Side-chain replacements in a minibinder against para-aminobenzoate synthase

A protein surface that mixes charged and nonpolar groups sets a binder two tasks: to cover the nonpolar groups, and to offer a partner to any polar group that it takes away from water. The site studied here, on para-aminobenzoate synthase from Cytophagales, was of this kind, with phenylalanine and methionine side chains lying among glutamates and arginine. Every structure and outcome described here was predicted by computation, and none was measured.

The target sequence, which may represent one domain of the enzyme, was: MLLLLDNFDSFTYNLVDYFGRLGVEVKVVRNDVPLQELQKLPVEAVVLSPGPGAPRGAGSLMEVIFHYHERVPMLGICLGHQALGEFFGAKLEKGLRPMHGKISEIICQADPIFEGLPATMPVVRYHSLVLRHVPESMIPLAHTQEGELMAFRHRELPLYALQFHPEAALTTYGLHMLQNWLRIANFTG

The starting binder, a helical chain of 64 residues, was: NLMKAFIIIGLHNKESKEEIFEEFIEYAKENGISIKDLEAQKEEFKKLFEKYKKEFEEYKKRRR

The predicted pose of the binder on its target:
């Protein structure tokens, strides 16, 4: 089962639709559901949705990360990127400017999540906070030209995170990135 | 849930109980969150810290 932890994101069903196009059905659970209820489900992978505010105030988000981070593959998106980064010791700080649906170009490192994709690509961003002071356990995967972190993975664990929105239509290669992540997670649907 | 997040992150990153509490208090002040009853906040923090410390230690045992 692919669990989607919904952090009260206005467009959660864009992610559901994208996974559906890839042949994967998701179980959507909001971050106000106690962890004990999630533990009753046969969870095989976790996606952490976008959402408002800061990760530390997002319901059960950090408890879910604590429980699952060594048990199953995970993908953090926007708020989920920030939450995974903070959990592993990065610092969440104000970015150079707030981004409200703006398109940025990102410069990508070689990694399976970008397989078959160009080294630079357009992405949609909806955030005012970014991760800085990345610890040794995190491997940066993409940055803007200004050097703001846009993606990372964990060095040892099957954990990926994207600061941008792969589910946005103008994130041209977003569906392909999600397909690549499903392959990495061995989640063939 | 804010206290829980600070405790979880701090325990994972090997911070002391005192360091975690100071970070929580500083964050609350910076974000205009009232902490008028500091003694009650300390007692709640101690209870939550011991809960998650126990869970964190049990998690490590099961991993091995």
């Amino acid at each position: 089962m692919l669990l989607l932890l919904d952090n009260f994101d206005s467009f959660t069903y864009n992610l559901v639709d994208y996974f559906g196009r890839l042949g994967v059905e998701v179980k959507v659970v909001r971050n106000d559901v106690p962890l004990q209820e999630l533990q009753k489900l046969p969870v095989e992978a976790v996606v952490l949705s976008p959402g408002p505010g800061a990760p530390r105030g997002a319901g059960s988000l950090m408890e879910v990360i604590f429980h699952y981070h060594e048990r199953v593959p995970m993908l953090g998106i926007c708020l989920g990127h920030q939450a995974l980064g903070e959990f592993f010791g990065a610092k969440l700080e104000k970015g150079l400017r707030p981004m409200h649906g703006k398109i940025s170009e990102i410069i990508c490192q070689a990694d399976p999540i970008f397989e078959g994709l160009p080294a630079t690509m357009p992405v949609v961003r909806y955030h005012s906070l970014v991760l800085r002071h990345v610890p040794e356990s995190m491997i940066p995967l993409a940055h803007t030209q200004e050097g703001e972190l846009m993606a990372f993975r964990h060095r040892e664990l099957p954990l990926y995170a994207l600061q941008f929105h792969p589910e946005a239509a103008l994130t041209t290669y977003g569906l392909h990135m999600l397909q690549n992540w499903l392959r990495i997670a061995n989640f063939t649907g | 849930n804010l206290m829980k997040a600070f405790i979880i992150i701090g325990l994972h990153n090997k911070e002391s109980k005192e360091e975690i509490f100071e970070e929580f208090i500083e964050y609350a002040k910076e974000n205009g969150i009232s902490i008028k009853d500091l003694e009650a906040q300390k007692e709640e923090f101690k209870k939550l810290f011991e809960k998650y410390k126990k869970e964190f230690e049990e998690y490590k045992k099961r991993r091995r």

In the starting model, the binder's first helix lay against target Arg56, Met62, Phe66 and Phe87, while its third helix reached target Glu63, Phe66 and Glu70. Each variant was made from, and compared with, the best design up to that point, called the incumbent. Replacements always refer to binder residues.

(1) Once Glu22Asn was made, the predicted interaction with the target was much the same as in the incumbent. This position in the second helix had no steady contact with the target as either glutamate or asparagine, so the lost charge presumably had no partner there. The replacement was not kept.

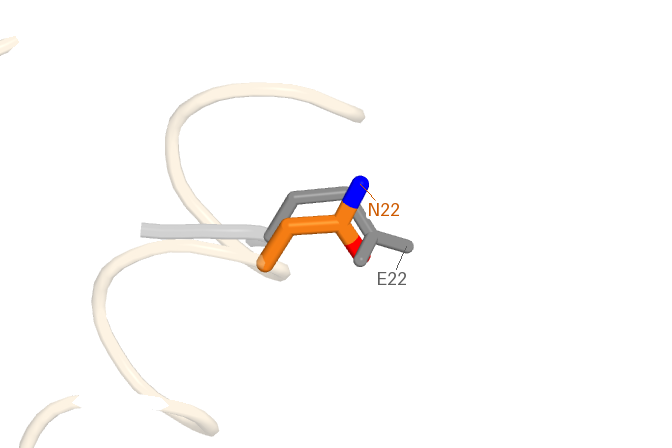
Glu22Asn, with no target residue near enough to draw; in the close-ups the old side chain is gray, the new one orange and target residues blue. Dashes in these pictures mark polar contacts in a single prediction; the text counts only contacts that most of the models share.

(2) Asn1Ser/Ile9Trp/Tyr59Asn/Arg63His left the modelled hold on the target far looser, and the variant could not be placed with confidence. Asn1 had only grazed the target, but Ile9 had rested on target Arg56, Met62 and Glu86. Tyr59 had lain against target His69, Glu70 and Arg71 and hydrogen-bonded to the Glu70 backbone, while Arg63 had formed a salt bridge with that glutamate. A bulky indole may have crowded the first helix as shorter side chains weakened the third, but these effects could not be separated. The starting design remained the incumbent.

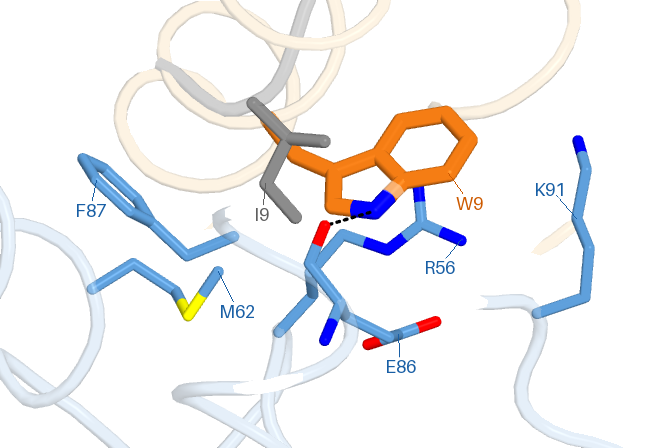
Ile9Trp beside target Arg56, Met62, Glu86, Phe87 and Lys91.

(3) For Tyr52Leu, the direction of predicted binding was upward. The tyrosine, in the third helix, had packed against target Glu63 and hydrogen-bonded to it, whereas the leucine made no steady contact. Binder Lys4 now lay against Glu63 and formed a salt bridge with it. Removing the ring probably let the carboxylate exchange a neutral partner for a charged one, which suggests that a hydrogen bond is worth keeping only if it does not exclude something better. This variant became the incumbent.

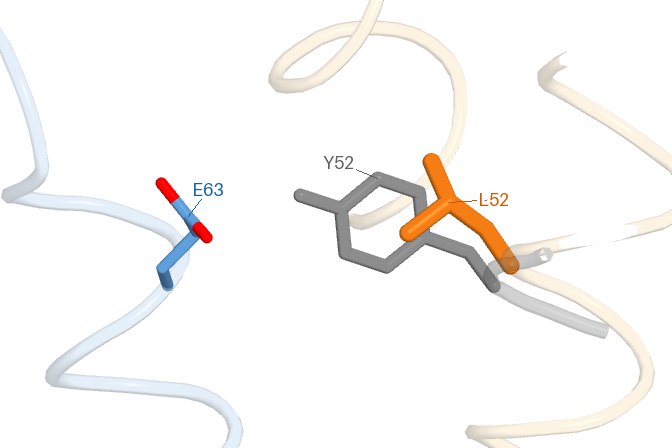
Tyr52Leu beside target Glu63.

(4) Our calculations indicated that Ala5Gly/Ile9Gly/His12Gly favored complex formation. Along the first helix, Ala5 and Ile9 had packed against target Arg56 and Met62, Ile9 also against Glu86, and His12 against Phe87 and Phe88. The glycines only brushed this surface, and the binder shifted. Its Asn13 gave up a hydrogen bond to the backbone of target Phe87 for bonds to the backbones of Glu86 and Ala90. Binder Leu2 moved from target Arg56 to Gly57, and Tyr59 lost contact with target His67. Glycine usually destabilizes a helix, but here the loss of bulk may have allowed a better seating. No single replacement could be credited, and all three were carried forward.

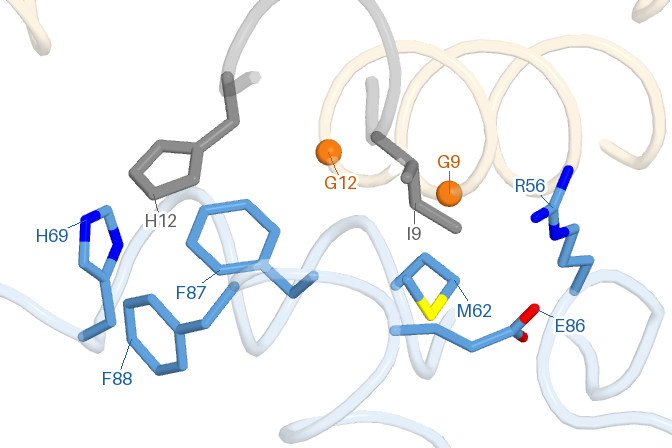
Ile9Gly and His12Gly beside target Arg56, Met62, His69, Glu86, Phe87 and Phe88.

(5) Once Ile8Ser/Gly9Asn/Asn13Asp/Tyr59Asn was introduced, the predicted interaction was severely undermined, with no reliable binding geometry. Ile8 had occupied a largely nonpolar patch formed by target Met62, Glu63, Phe66 and Phe87, and Tyr59 had covered Phe66, His69, Glu70 and Phe87. Small polar side chains would be poor substitutes on either surface. Asn9 added bulk where glycine had skimmed the target, and aspartate at position 13 lacked the amide group that can donate hydrogen bonds to backbone carbonyls. Any of these could have contributed, and the variant was discarded.

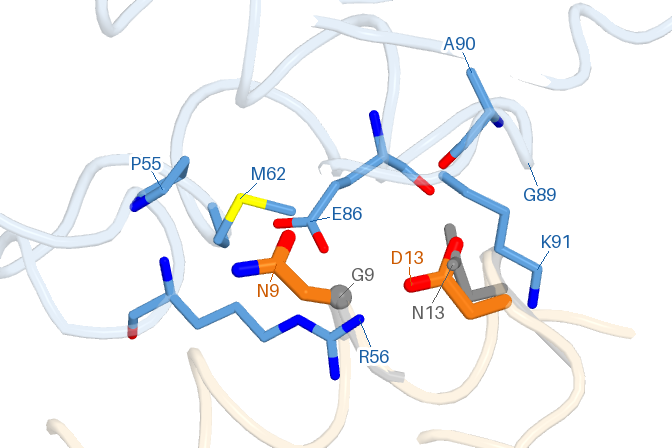
Asn13Asp and Gly9Asn laid onto the earlier design's pose, with target Pro55, Arg56, Met62, Glu86, Gly89, Ala90 and Lys91.

(6) Tyr27Arg/Leu52Tyr/Phe56Asn/Arg63Lys left the computed hold far looser than the incumbent's. Tyr27 had packed on target Gly57, but the arginine found no steady partner. The restored Tyr52 lay on target Phe66. Asn56 also touched Phe66, yet lost the contact that phenylalanine had made with target Phe87, as did binder Tyr59. Arg63 had formed salt bridges with target Glu70 and Glu156 and packed on Leu157, whereas lysine merely rested against Glu70. The decline plausibly reflected these combined losses, and none of the replacements was retained.

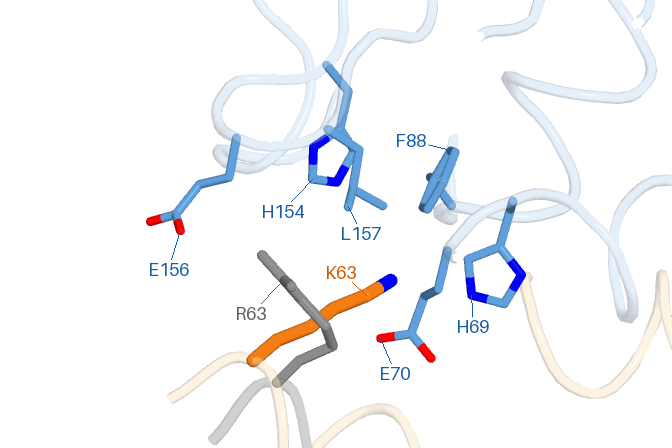
Arg63Lys beside target His69, Glu70, Phe88, His154, Glu156 and Leu157.

(7) With Ile8Met/Gly10Ser/Glu15Asp, predicted binding moved steeply downward, and no dependable pose emerged. Methionine kept position 8 nonpolar but was longer and more flexible than the branched isoleucine that had fitted between target Met62, Phe66 and Phe87. Serine added a side chain where Gly10 had grazed target Arg56, and aspartate shortened the loop residue that had formed a salt bridge with that arginine. Each change was chemically modest, so shape and reach may have mattered, although the cause was not isolated. The incumbent stood.

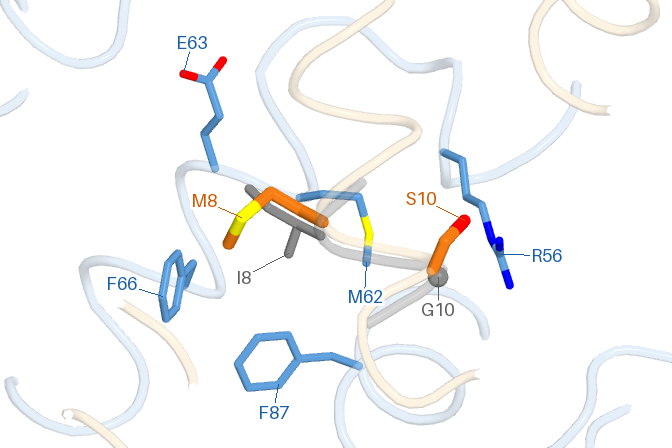
Ile8Met and Gly10Ser laid onto the earlier design's pose, with target Arg56, Met62, Glu63, Phe66 and Phe87.

(8) Our calculations indicated that Leu2Thr/Phe6His/Asn13Gln/Glu55Arg strongly disfavored complex formation, leaving the binder's placement uncertain. Leu2 and Phe6 had packed on target Gly57 and Arg56, respectively, and both became smaller and more polar. Glu55, which had lain against target Phe66, was reversed in charge. Glutamine retained the amide with which Asn13 had bonded to the target, but extended it by a methylene group. With no new contacts to inspect, the loss could not be assigned, and the variant was set aside.

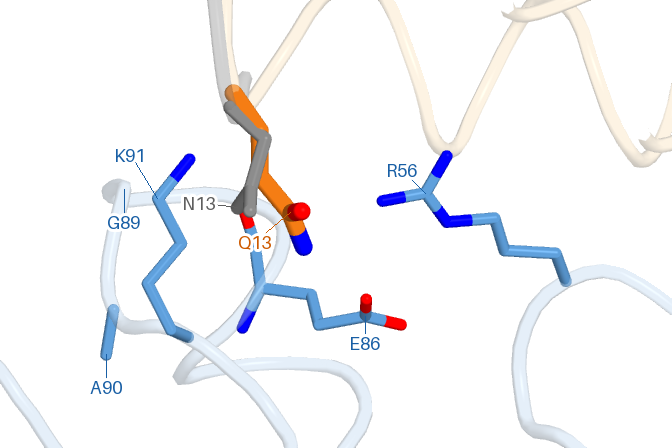
Asn13Gln laid onto the earlier design's pose, with target Arg56, Glu86, Gly89, Ala90 and Lys91.

(9) Once Asn13Gln was made alone, the predicted interaction was essentially preserved. Glutamine kept the hydrogen bonds to the backbones of target Glu86 and Ala90 and to Lys91, losing only the packing on Gly89. The site thus appeared to accept an amide of either length, which implied that the preceding variant's decline involved its other replacements. The incumbent kept its asparagine.

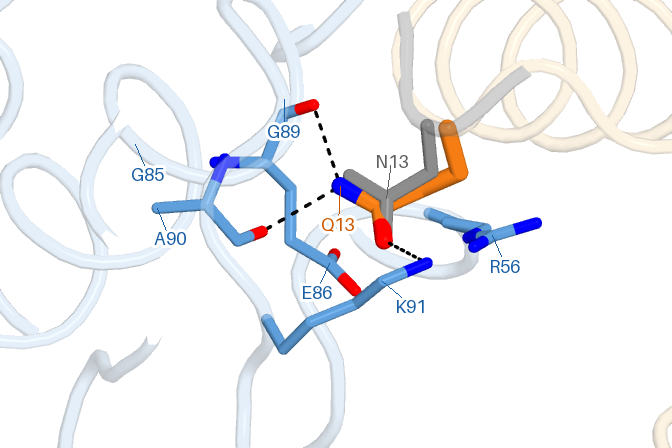
Asn13Gln beside target Arg56, Gly85, Glu86, Gly89, Ala90 and Lys91.

(10) Gly12Val/Glu15Tyr/Tyr59Gln left the modelled hold much looser, and no pose could be trusted. Valine introduced a branched side chain where glycine had passed lightly over target residues Glu86 to Gly89. Tyrosine at position 15 removed the charge that had paired with target Arg56, and glutamine at position 59 removed the ring that had covered target Phe66, His69, Glu70 and Phe87. Crowding, a lost ion pair and lost packing were all credible causes. The variant was not adopted.

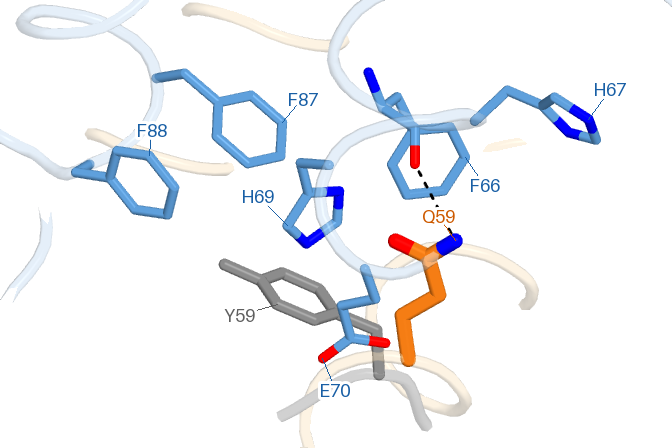
Tyr59Gln beside target Phe66, His67, His69, Glu70, Phe87 and Phe88.

(11) For Met3Ala, predicted binding showed no clear movement in either direction. Although position 3 belonged to the first helix, neither side chain made steady contact with the target, which probably explained the tolerance. Methionine was retained.

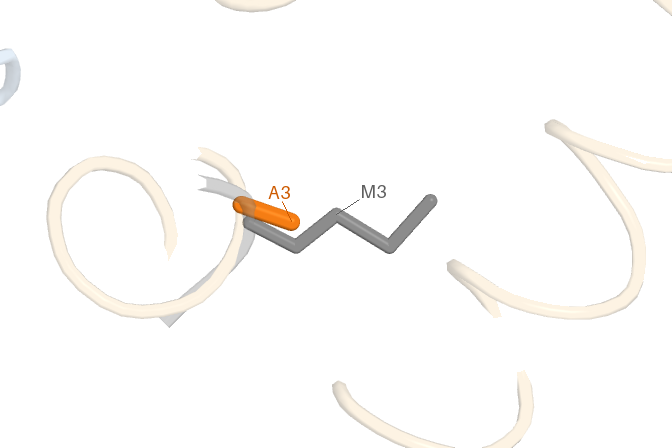
Met3Ala, with no target residue near enough to draw.

(12) Our calculations indicated that Gly5Trp/Ile8Leu/Gly9Val/Asn13Phe heavily disfavored complex formation, and the binder had no well-defined position. Tryptophan and valine put bulk back where the glycines had skimmed target Arg56 and Met62. Leucine altered the branching of the side chain on the nonpolar patch, and phenylalanine could not reproduce the hydrogen bonds of Asn13. Added hydrophobic surface was therefore no help in this combination, perhaps because the helix could no longer sit as before. The incumbent was unchanged.

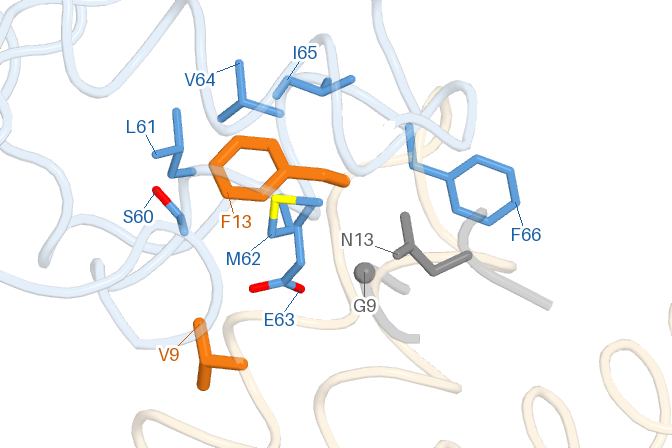
Asn13Phe and Gly9Val laid onto the earlier design's pose, with target Ser60, Leu61, Met62, Glu63, Val64, Ile65 and Phe66.

(13) Once Asn13Gln/Ile25Leu/Phe45Leu/Phe56Tyr was introduced, the predicted interaction was strengthened. Tyr56 kept the packing on target Phe66 and Phe87 and added a hydrogen bond to the Phe87 backbone. Binder Leu52 now packed on Phe66, while Tyr59 left Phe66 and Phe87 to lie on Phe88 and hydrogen-bond to target His154. Gln13 kept its bonds to the Glu86 and Ala90 backbones, though not to Lys91. Positions 25 and 45 had no steady target contact before or after. Since Asn13Gln alone had been neutral, the new hydroxyl was an attractive explanation, but indirect effects of the two leucines could not be excluded. All four replacements passed into the new incumbent.

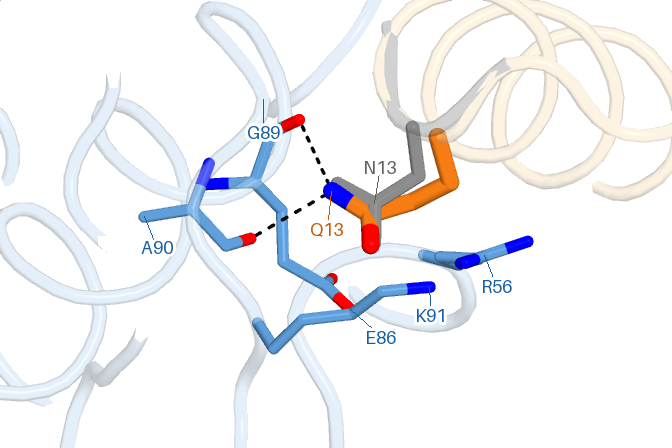
Asn13Gln beside target Arg56, Glu86, Gly89, Ala90 and Lys91.

(14) Lys47Arg left the computed hold about as it was. The replacement conserved a positive charge at a third-helix position where neither residue steadily touched the target. It was not carried forward.

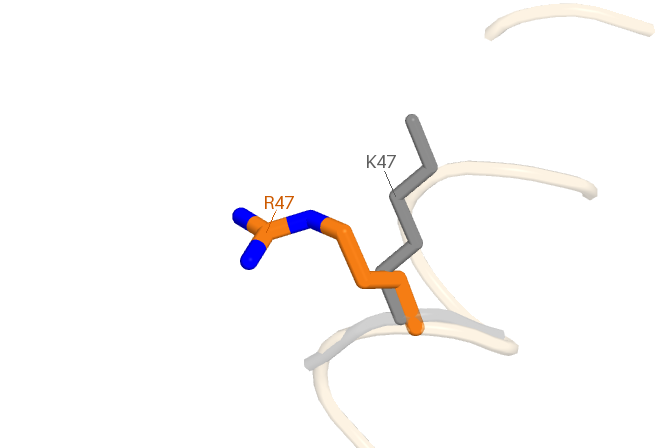
Lys47Arg, with no target residue near enough to draw.

(15) With Arg63Asn, predicted binding stayed about level. Asparagine gave up the salt bridges to target Glu70 and Glu156, but hydrogen-bonded to Glu70 and still packed on Leu157. The ion pairs may have contributed little net stability, as is common near a helix end exposed to water. A positive charge was apparently dispensable here, although the incumbent kept its arginine.

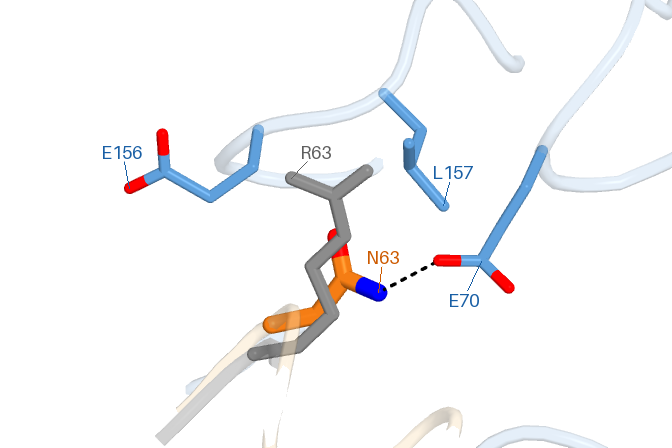
Arg63Asn beside target Glu70, Glu156 and Leu157.

The best design overall was variant 13, which was predicted to bind far better than the starting design and had a confidently modelled interface. It combined Ala5Gly/Ile9Gly/His12Gly/Asn13Gln/Ile25Leu/Phe45Leu/Tyr52Leu/Phe56Tyr.

Its sequence was: NLMKGFIIGGLGQKESKEEIFEEFLEYAKENGISIKDLEAQKEELKKLFEKLKKEYEEYKKRRR

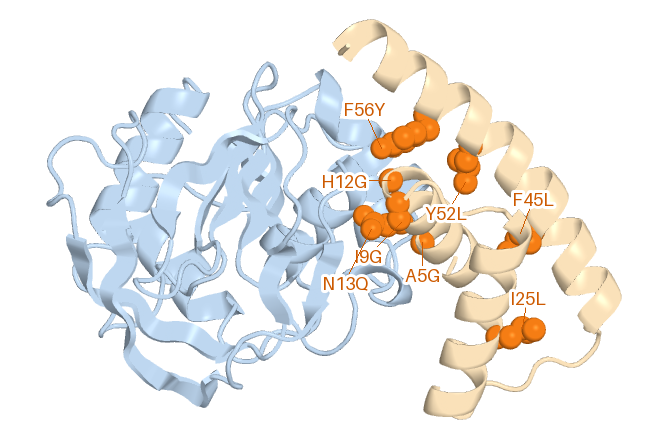
The final complex, with the target pale blue, the binder pale orange and side chains that differ from the start shown as orange spheres.

Taken together, the predictions favored a binder that covered the target's nonpolar patch around Met62, Phe66, Phe87 and Phe88 and bonded to the backbone beside it. On the first helix, this meant isoleucine at position 8, glycines at 5, 9 and 12 as a set, and an amide of either length at 13 for the backbones of target Glu86 and Ala90. On the third helix, it meant tyrosines at 56 and 59, which combined ring packing with hydrogen bonding, and leucine rather than tyrosine at 52, apparently leaving target Glu63 to binder Lys4. At the edges, binder Glu15 and Glu23 paired with target Arg56, while Leu2, Phe6 and Tyr27 packed around Arg56 and Gly57. Position 63 accepted either arginine or asparagine against target Glu70, and the replacements tried at positions 3, 22 and 47 made little difference.

The predictions disfavored variants that refilled the glycine positions, replaced Ile8, removed the amide at 13 or the glutamate at 15, or exchanged the rings at 56 and 59 for polar amides. Because those replacements were tested only in combination, they mark changes to avoid provisionally rather than individually established requirements.